# Questions at an Antibody Interface: Ribosomal Protein eL31

The target is the large ribosomal subunit protein eL31 from Parvarchaeum: MAEQQIITVNMRRGMEKVPPYKKAAAGAKYLRAFIKRHLKATDVKISQDVNNEIFSRGMKNPRPSIRVMCSKDDKKIVTVNLIKQS

The binder is an antibody Fv, shown as heavy chain, then light chain: VH: QVQLVQSGAEVKKPGSSVKVSCKVSGGAVIDQTINWVRQAPGQGLEWMGRIIPILGVINYAQKFQGRVTITADESTSTAYMELSSLRSEDTAVYYCARARYSGAFDIWGQGTMVTVSS VL: DIQMTQSPSSLSASVGDRVTITCQASQDITDDLNWYQHKPGKAPNLLISDATTLATGVPSRFSGSGSGTHFTFTISSLQPEDIATYYCQHIDFFRPATFGQGTKLEIK

Residues are numbered sequentially along each chain shown. Every structure and every binding outcome below is computed, not measured, so read each one as a prediction.

Where does the starting design sit? Its heavy chain faces the target's helices: Asp31 pairs with the target's Arg13, Leu55 covers the target's Ile7 and Phe34, and Tyr101 lies on the target's Arg37 and His38. Its light chain faces a strand edge and a lysine-rich patch. There Phe93 and Phe94 cover strand residues, including the target's Gln5 and Leu39, while Asp32 and Asp50 pair with the target's Lys40. Each trial changes the best design so far, which we call the template.

## 1. Heavy-chain L55A

What happens when a greasy side chain in CDR-H2 shrinks to a methyl group? In the starting design, heavy-chain Leu55 packs against the target's Ile7 and Phe34.

The mutation is expected to help, and it joins the template. Ala55 still touches the target's Phe34, and its backbone now hydrogen-bonds with the backbone of the target's Thr8. The neighbouring heavy-chain Ile54 also gains contact with the target's Phe34. Probably the smaller side chain lets the loop sit closer.

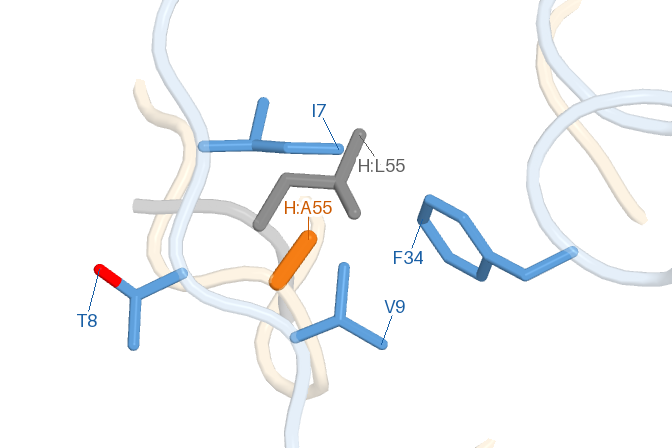
Heavy-chain L55A beside the target's Ile7, Thr8, Val9 and Phe34, with the old side chain in gray, the new one in orange and the target's residues in blue. The close-ups each come from a single predicted structure, whose polar contacts are dashed; the discussion ignores those that don't recur across predictions.

## 2. Heavy-chain A28S and A55L, light-chain T30S

Can leucine return to position 55 if two serines arrive elsewhere? In the template, heavy-chain Ala55 holds its backbone bond to the target's Thr8 and touches the target's Phe34. Heavy-chain Ala28 and light-chain Thr30 make only slight contact, with the target's Arg13 and Lys76.

This trio is expected to hurt badly, and the template stands. The model no longer places the binder with confidence, so there are no new contacts to interpret. Leucine's bulk is a plausible cause, given the first trial, but the three mutations are not separated.

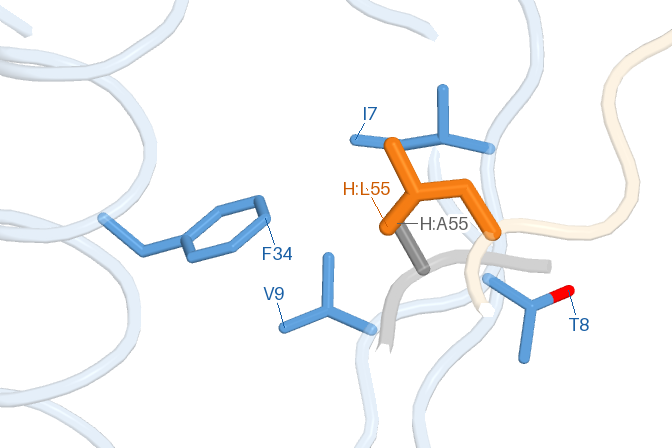
Heavy-chain A55L beside the target's Ile7, Thr8, Val9 and Phe34.

## 3. Heavy-chain Y101Q

Is the ring of heavy-chain Tyr101 needed, or will another polar side chain do? This CDR-H3 tyrosine lies against the target's Arg37 and His38.

Glutamine alone is expected to hurt badly, so the template keeps tyrosine. No trustworthy placement emerges for the variant. The likely reason is the loss of an aromatic surface, which suits both a histidine ring and an arginine's flat charged group.

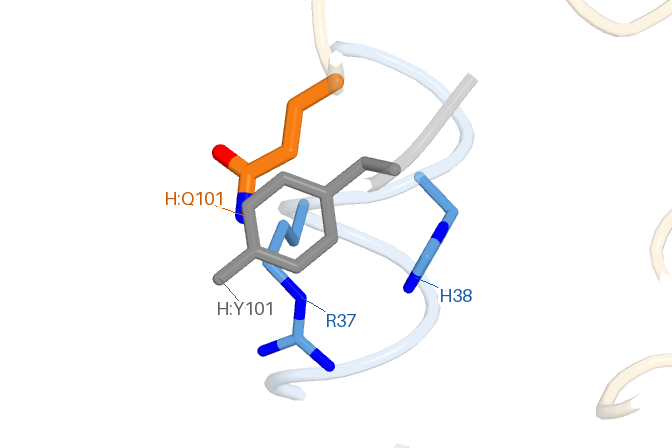
Heavy-chain Y101Q beside the target's Arg37 and His38.

## 4. Heavy-chain D31T and T33S, light-chain T30Y

What if a charge leaves CDR-H1 while a ring enters CDR-L1? Heavy-chain Asp31 forms a salt bridge with the target's Arg13. Heavy-chain Thr33 and light-chain Thr30 lie near the target's His38 and Lys76, with little contact.

Together these mutations are expected to hurt badly, and none is kept. The binding arrangement becomes too uncertain to read. Threonine cannot replace aspartate's negative charge, which may matter here, though the tyrosine or the serine could equally be at fault.

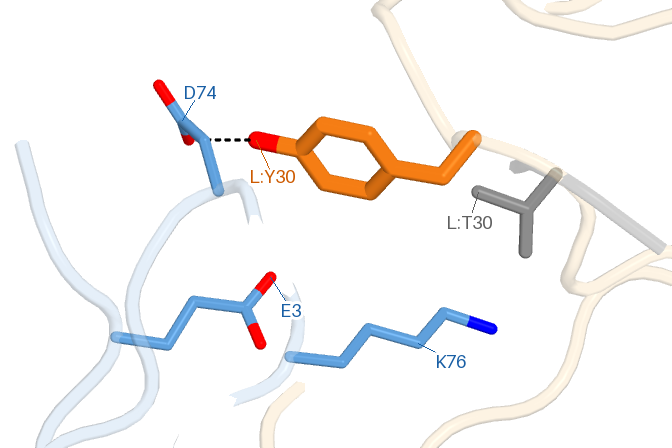
Light-chain T30Y beside the target's Glu3, Asp74 and Lys76.

## 5. Light-chain R95K

Does it matter which positive side chain faces an acid? Light-chain Arg95, in CDR-L3, forms a salt bridge with the target's Glu3.

The swap is expected to make almost no difference, and the template keeps arginine. Lys95 forms the same salt bridge with the target's Glu3, so preserved charge probably explains the tie.

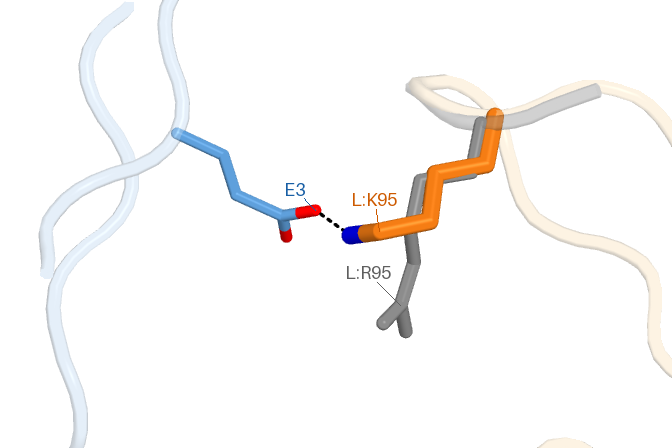
Light-chain R95K beside the target's Glu3.

## 6. Heavy-chain A55L, G56K and S102Y

Could three larger side chains fill more of the interface? Heavy-chain Ala55 touches the target's Phe34 and bonds through its backbone to Thr8 of the target, which Gly56 only grazes. Heavy-chain Ser102 packs on and hydrogen-bonds to the target's His38.

The combination is expected to hurt badly and is set aside. Without a dependable placement, the contacts cannot say which mutation is responsible. Added bulk is a reasonable suspect, since all three side chains grow.

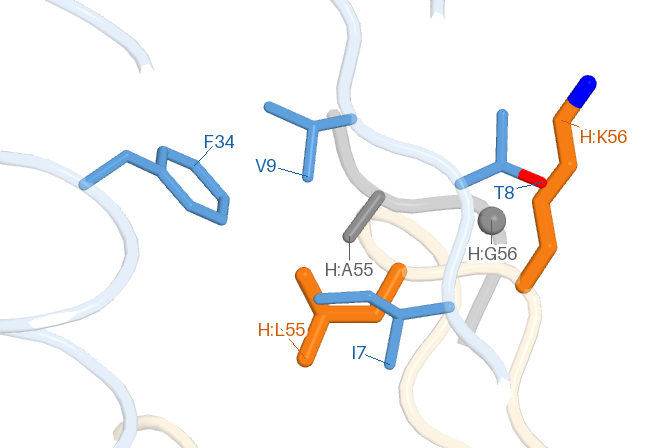
Heavy-chain A55L and G56K beside the target's Ile7, Thr8, Val9 and Phe34.

## 7. Heavy-chain G56N, light-chain D92H and F93W

Would a wider ring and one less negative charge suit CDR-L3? Light-chain Phe93 packs among the target's Gln5, Ile7, His38 and Leu39, while light-chain Asp92 sits uneasily near the target's Glu3, acid beside acid. Heavy-chain Gly56 hardly meets the target's Thr8.

Here too the change is expected to hurt badly, leaving the template as it was. The model finds no settled arrangement. Tryptophan may be too large for the space phenylalanine fills, but the trio cannot prove it.

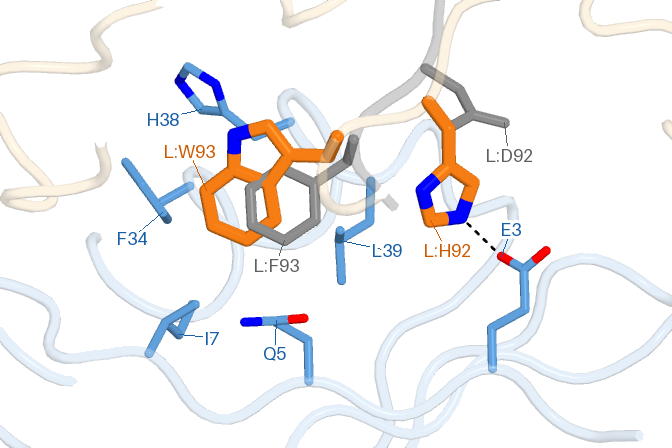
Light-chain F93W and D92H beside the target's Glu3, Gln5, Ile7, Phe34, His38 and Leu39.

## 8. Heavy-chain T33N, G56E and S102A

Can giving up a hydrogen bond be worthwhile? Heavy-chain Ser102 bonds to and packs on the target's His38. Heavy-chain Thr33 and Gly56 have only marginal contact, with the target's His38 and Thr8.

The set is expected to help, and all three mutations enter the template. Glu56 now packs on the target's Thr8, and Ala102 rests on the target's Lys40, while Asn33 finds no steady partner. Glutamate offers a side chain where glycine has none, which may contribute, but the credit is shared.

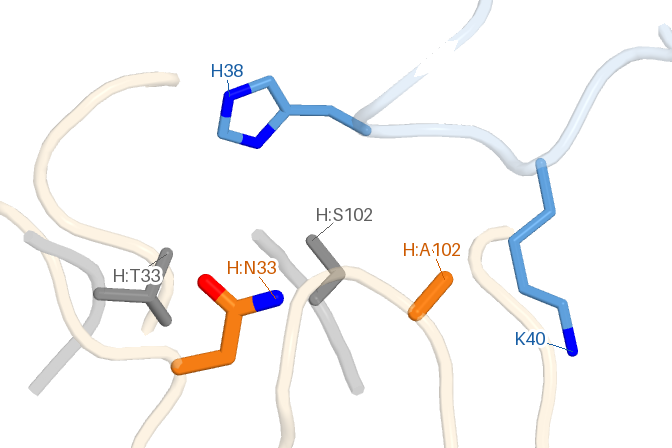
Heavy-chain S102A and T33N beside the target's His38 and Lys40.

## 9. Heavy-chain Y101W, light-chain D31V and F94G

If a ring matters at heavy-chain 101, will a bigger one serve? Tyr101 covers the target's Arg37 and His38. Light-chain Asp31 forms a salt bridge with the target's Lys76, and light-chain Phe94 spans a broad strand surface, from the target's Glu3 to Lys72.

The group is expected to hurt badly, and the template is unchanged. No reliable contacts remain to compare. Glycine removes phenylalanine's whole side chain and valine removes a charge, so tryptophan cannot be judged alone.

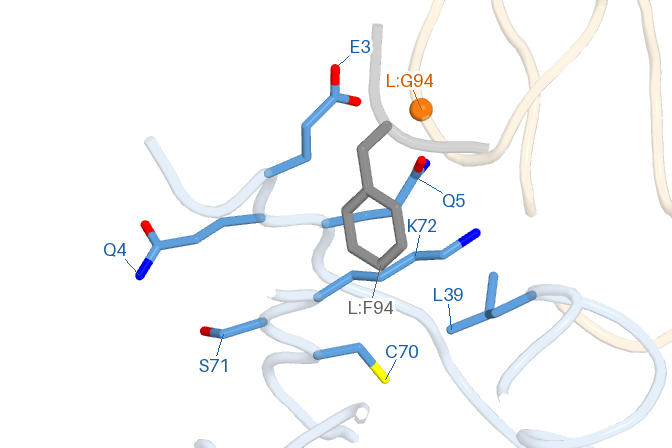
Light-chain F94G beside the target's Glu3, Gln4, Gln5, Leu39, Cys70, Ser71 and Lys72.

## 10. Heavy-chain E56G and A102S, light-chain T30S

What if two recent changes are undone while light-chain Thr30 is trimmed? Heavy-chain Glu56 packs on the target's Thr8, heavy-chain Ala102 on the target's Lys40, and Thr30 both packs on and hydrogen-bonds to the target's Lys76.

This is expected to hurt badly, so the template holds. The computed placement is not firm enough to compare contacts. Losing glutamate's side chain may be part of the cause, though the three effects stay entangled.

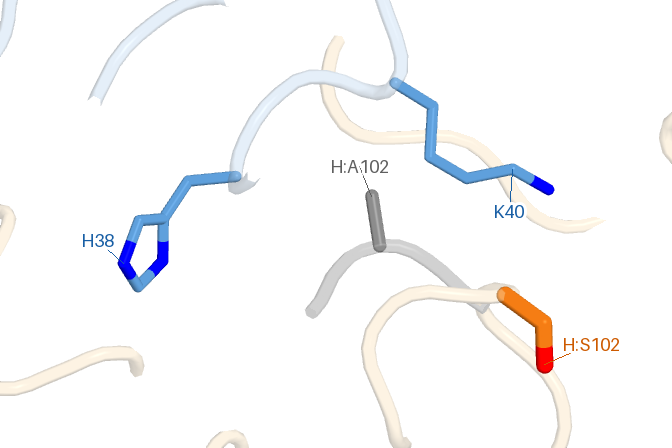
Heavy-chain A102S beside the target's His38 and Lys40, with the variant laid onto the earlier design's pose.

## 11. Heavy-chain I54V and Y101H, light-chain D31L

Can histidine stand in for tyrosine while two neighbours of the interface also change? Heavy-chain Ile54 packs on the target's Phe34, Tyr101 on the target's Arg37 and His38, and light-chain Asp31 pairs with the target's Lys76.

The answer is expected to be no: the trio hurts badly and is not kept. The variant has no clear resting place on the target. Leucine cannot supply the charge that aspartate offers to lysine, one plausible loss among three.

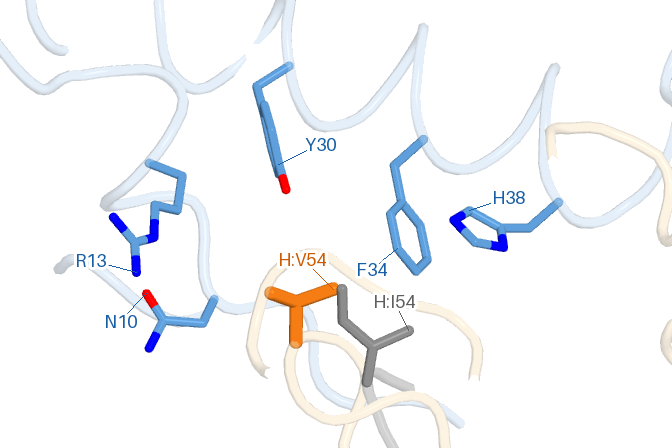
Heavy-chain I54V beside the target's Asn10, Arg13, Tyr30, Phe34 and His38.

## 12. Heavy-chain V57Y

Does a large aromatic ring improve on a compact valine? Heavy-chain Val57 packs on the target's Gln5 and Ile7.

This single mutation is expected to hurt badly, and valine stays. Tyr57 still touches the target's Gln5 but no longer its Ile7, and heavy-chain Ala55 also loses the target's Ile7. Tyrosine's size probably disturbs this spot, although the modest contact changes do not fully explain so large a drop.

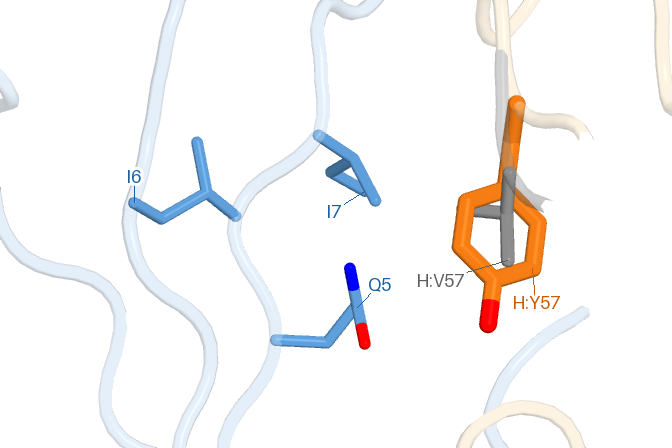
Heavy-chain V57Y beside the target's Gln5, Ile6 and Ile7.

## 13. Heavy-chain Y101N and A102S, light-chain D92E

How much is lost if tyrosine becomes a small amide while an acid merely lengthens? Heavy-chain Tyr101 covers the target's Arg37 and His38, Ala102 packs on the target's Lys40, and light-chain Asp92 pairs with the target's Lys72.

The trio is expected to hurt, though less severely than many others, and the template remains. Asn101 reaches only the target's Arg37, and Ser102 scarcely meets the target's Lys40. Glu92 keeps its partner but now lies close to the target's Glu3. The missing ring is a likely contributor, not an isolated cause.

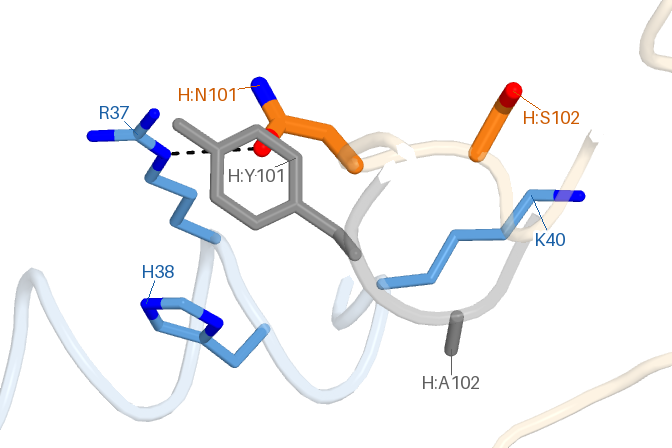
Heavy-chain Y101N and A102S beside the target's Arg37, His38 and Lys40.

## 14. Heavy-chain A102W, light-chain D50S and F94W

Will two tryptophans make up for a missing acid? Heavy-chain Ala102 packs on the target's Lys40, light-chain Asp50 forms a salt bridge with that same lysine, and light-chain Phe94 covers the strand surface around the target's Gln5 and Leu39.

They are expected to hurt badly, and nothing is carried forward. The model offers no arrangement worth interpreting. Serine gives up the charge that attracts lysine, which may count as much as the added bulk.

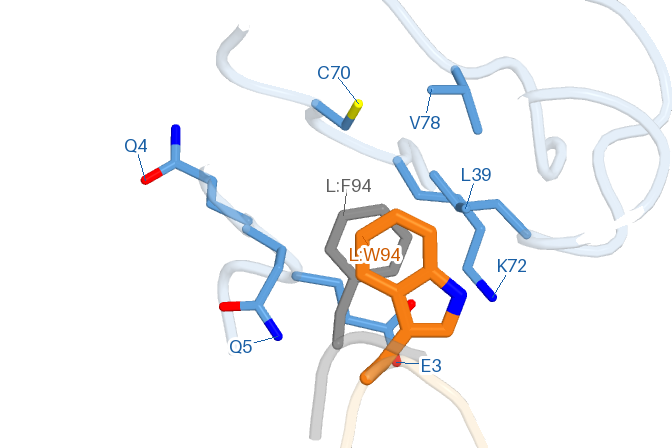
Light-chain F94W beside the target's Glu3, Gln4, Gln5, Leu39, Cys70, Lys72 and Val78.

## 15. Light-chain T30F, F93M and R95K

Can the light chain trade a hydrogen bond for a ring, and a ring for a flexible chain? Thr30 bonds to and packs on the target's Lys76, Phe93 packs on the target's Gln5, Ile7 and Leu39, and Arg95 packs on the target's Glu3.

The trio is expected to help, and it enters the template. Phe30 packs on the target's Lys76. Met93 keeps the target's Leu39 and gains a backbone hydrogen bond to the target's Gln5, and Lys95 stays on the target's Glu3. Elsewhere, heavy-chain Glu56 now pairs with the target's Arg67. Phenylalanine's larger surface over lysine's long chain may help, but no single mutation earns the credit.

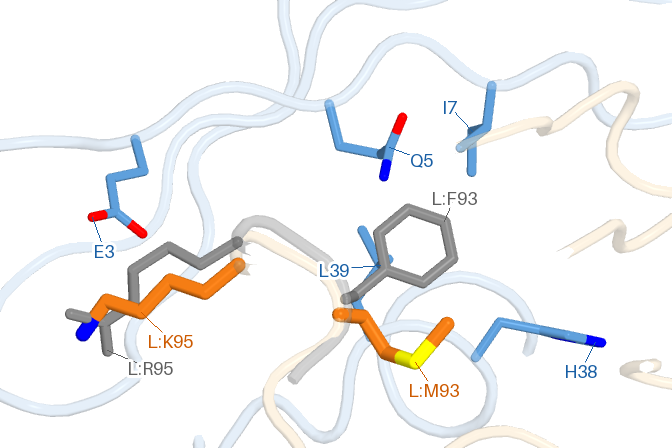
Light-chain F93M and R95K beside the target's Glu3, Gln5, Ile7, His38 and Leu39.

## What this target wants from a binder

The design from this last trial is the best overall, and is predicted to bind far better than the start, with moderate confidence in its modelled interface: VH: QVQLVQSGAEVKKPGSSVKVSCKVSGGAVIDQNINWVRQAPGQGLEWMGRIIPIAEVINYAQKFQGRVTITADESTSTAYMELSSLRSEDTAVYYCARARYAGAFDIWGQGTMVTVSS VL: DIQMTQSPSSLSASVGDRVTITCQASQDIFDDLNWYQHKPGKAPNLLISDATTLATGVPSRFSGSGSGTHFTFTISSLQPEDIATYYCQHIDMFKPATFGQGTKLEIK

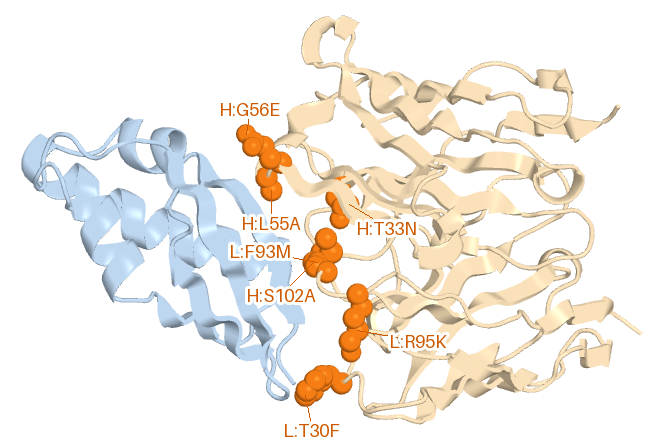
The whole final complex, with the target in pale blue, the binder in pale orange and the side chains that differ from the start as orange spheres.

What do the predictions favor? In CDR-H2, they favor small side chains beside the target's Ile7 and Phe34. Alanine beats leucine at heavy-chain 55, and valine beats tyrosine at 57, each in a single swap. Glutamate at 56 suits the target's Thr8 and Arg67, though it arrives with other mutations.

In CDR-H3, keep tyrosine at 101, over the target's Arg37 and His38. Glutamine fails alone; tryptophan, histidine and asparagine fail only in company, so their verdicts are less certain. Alanine at 102 looks suitable, and larger residues there appear only in losing groups.

On the light chain, acids at 32 and 50 match the target's Lys40, and 32 also reaches its Lys76. Asp92 pairs with the target's Lys72 despite the nearby Glu3. Phenylalanine at 94 covers the strand; glycine and tryptophan there both belong to losing groups. At 95, a positive charge facing the target's Glu3 is what counts, since lysine and arginine come out alike. Phenylalanine at 30 and methionine at 93 are promising but untested alone.

What should be avoided? Chiefly, bulk at heavy-chain 55 and 57 and the loss of tyrosine at 101. More tentatively, avoid removing the acids that face the target's lysines.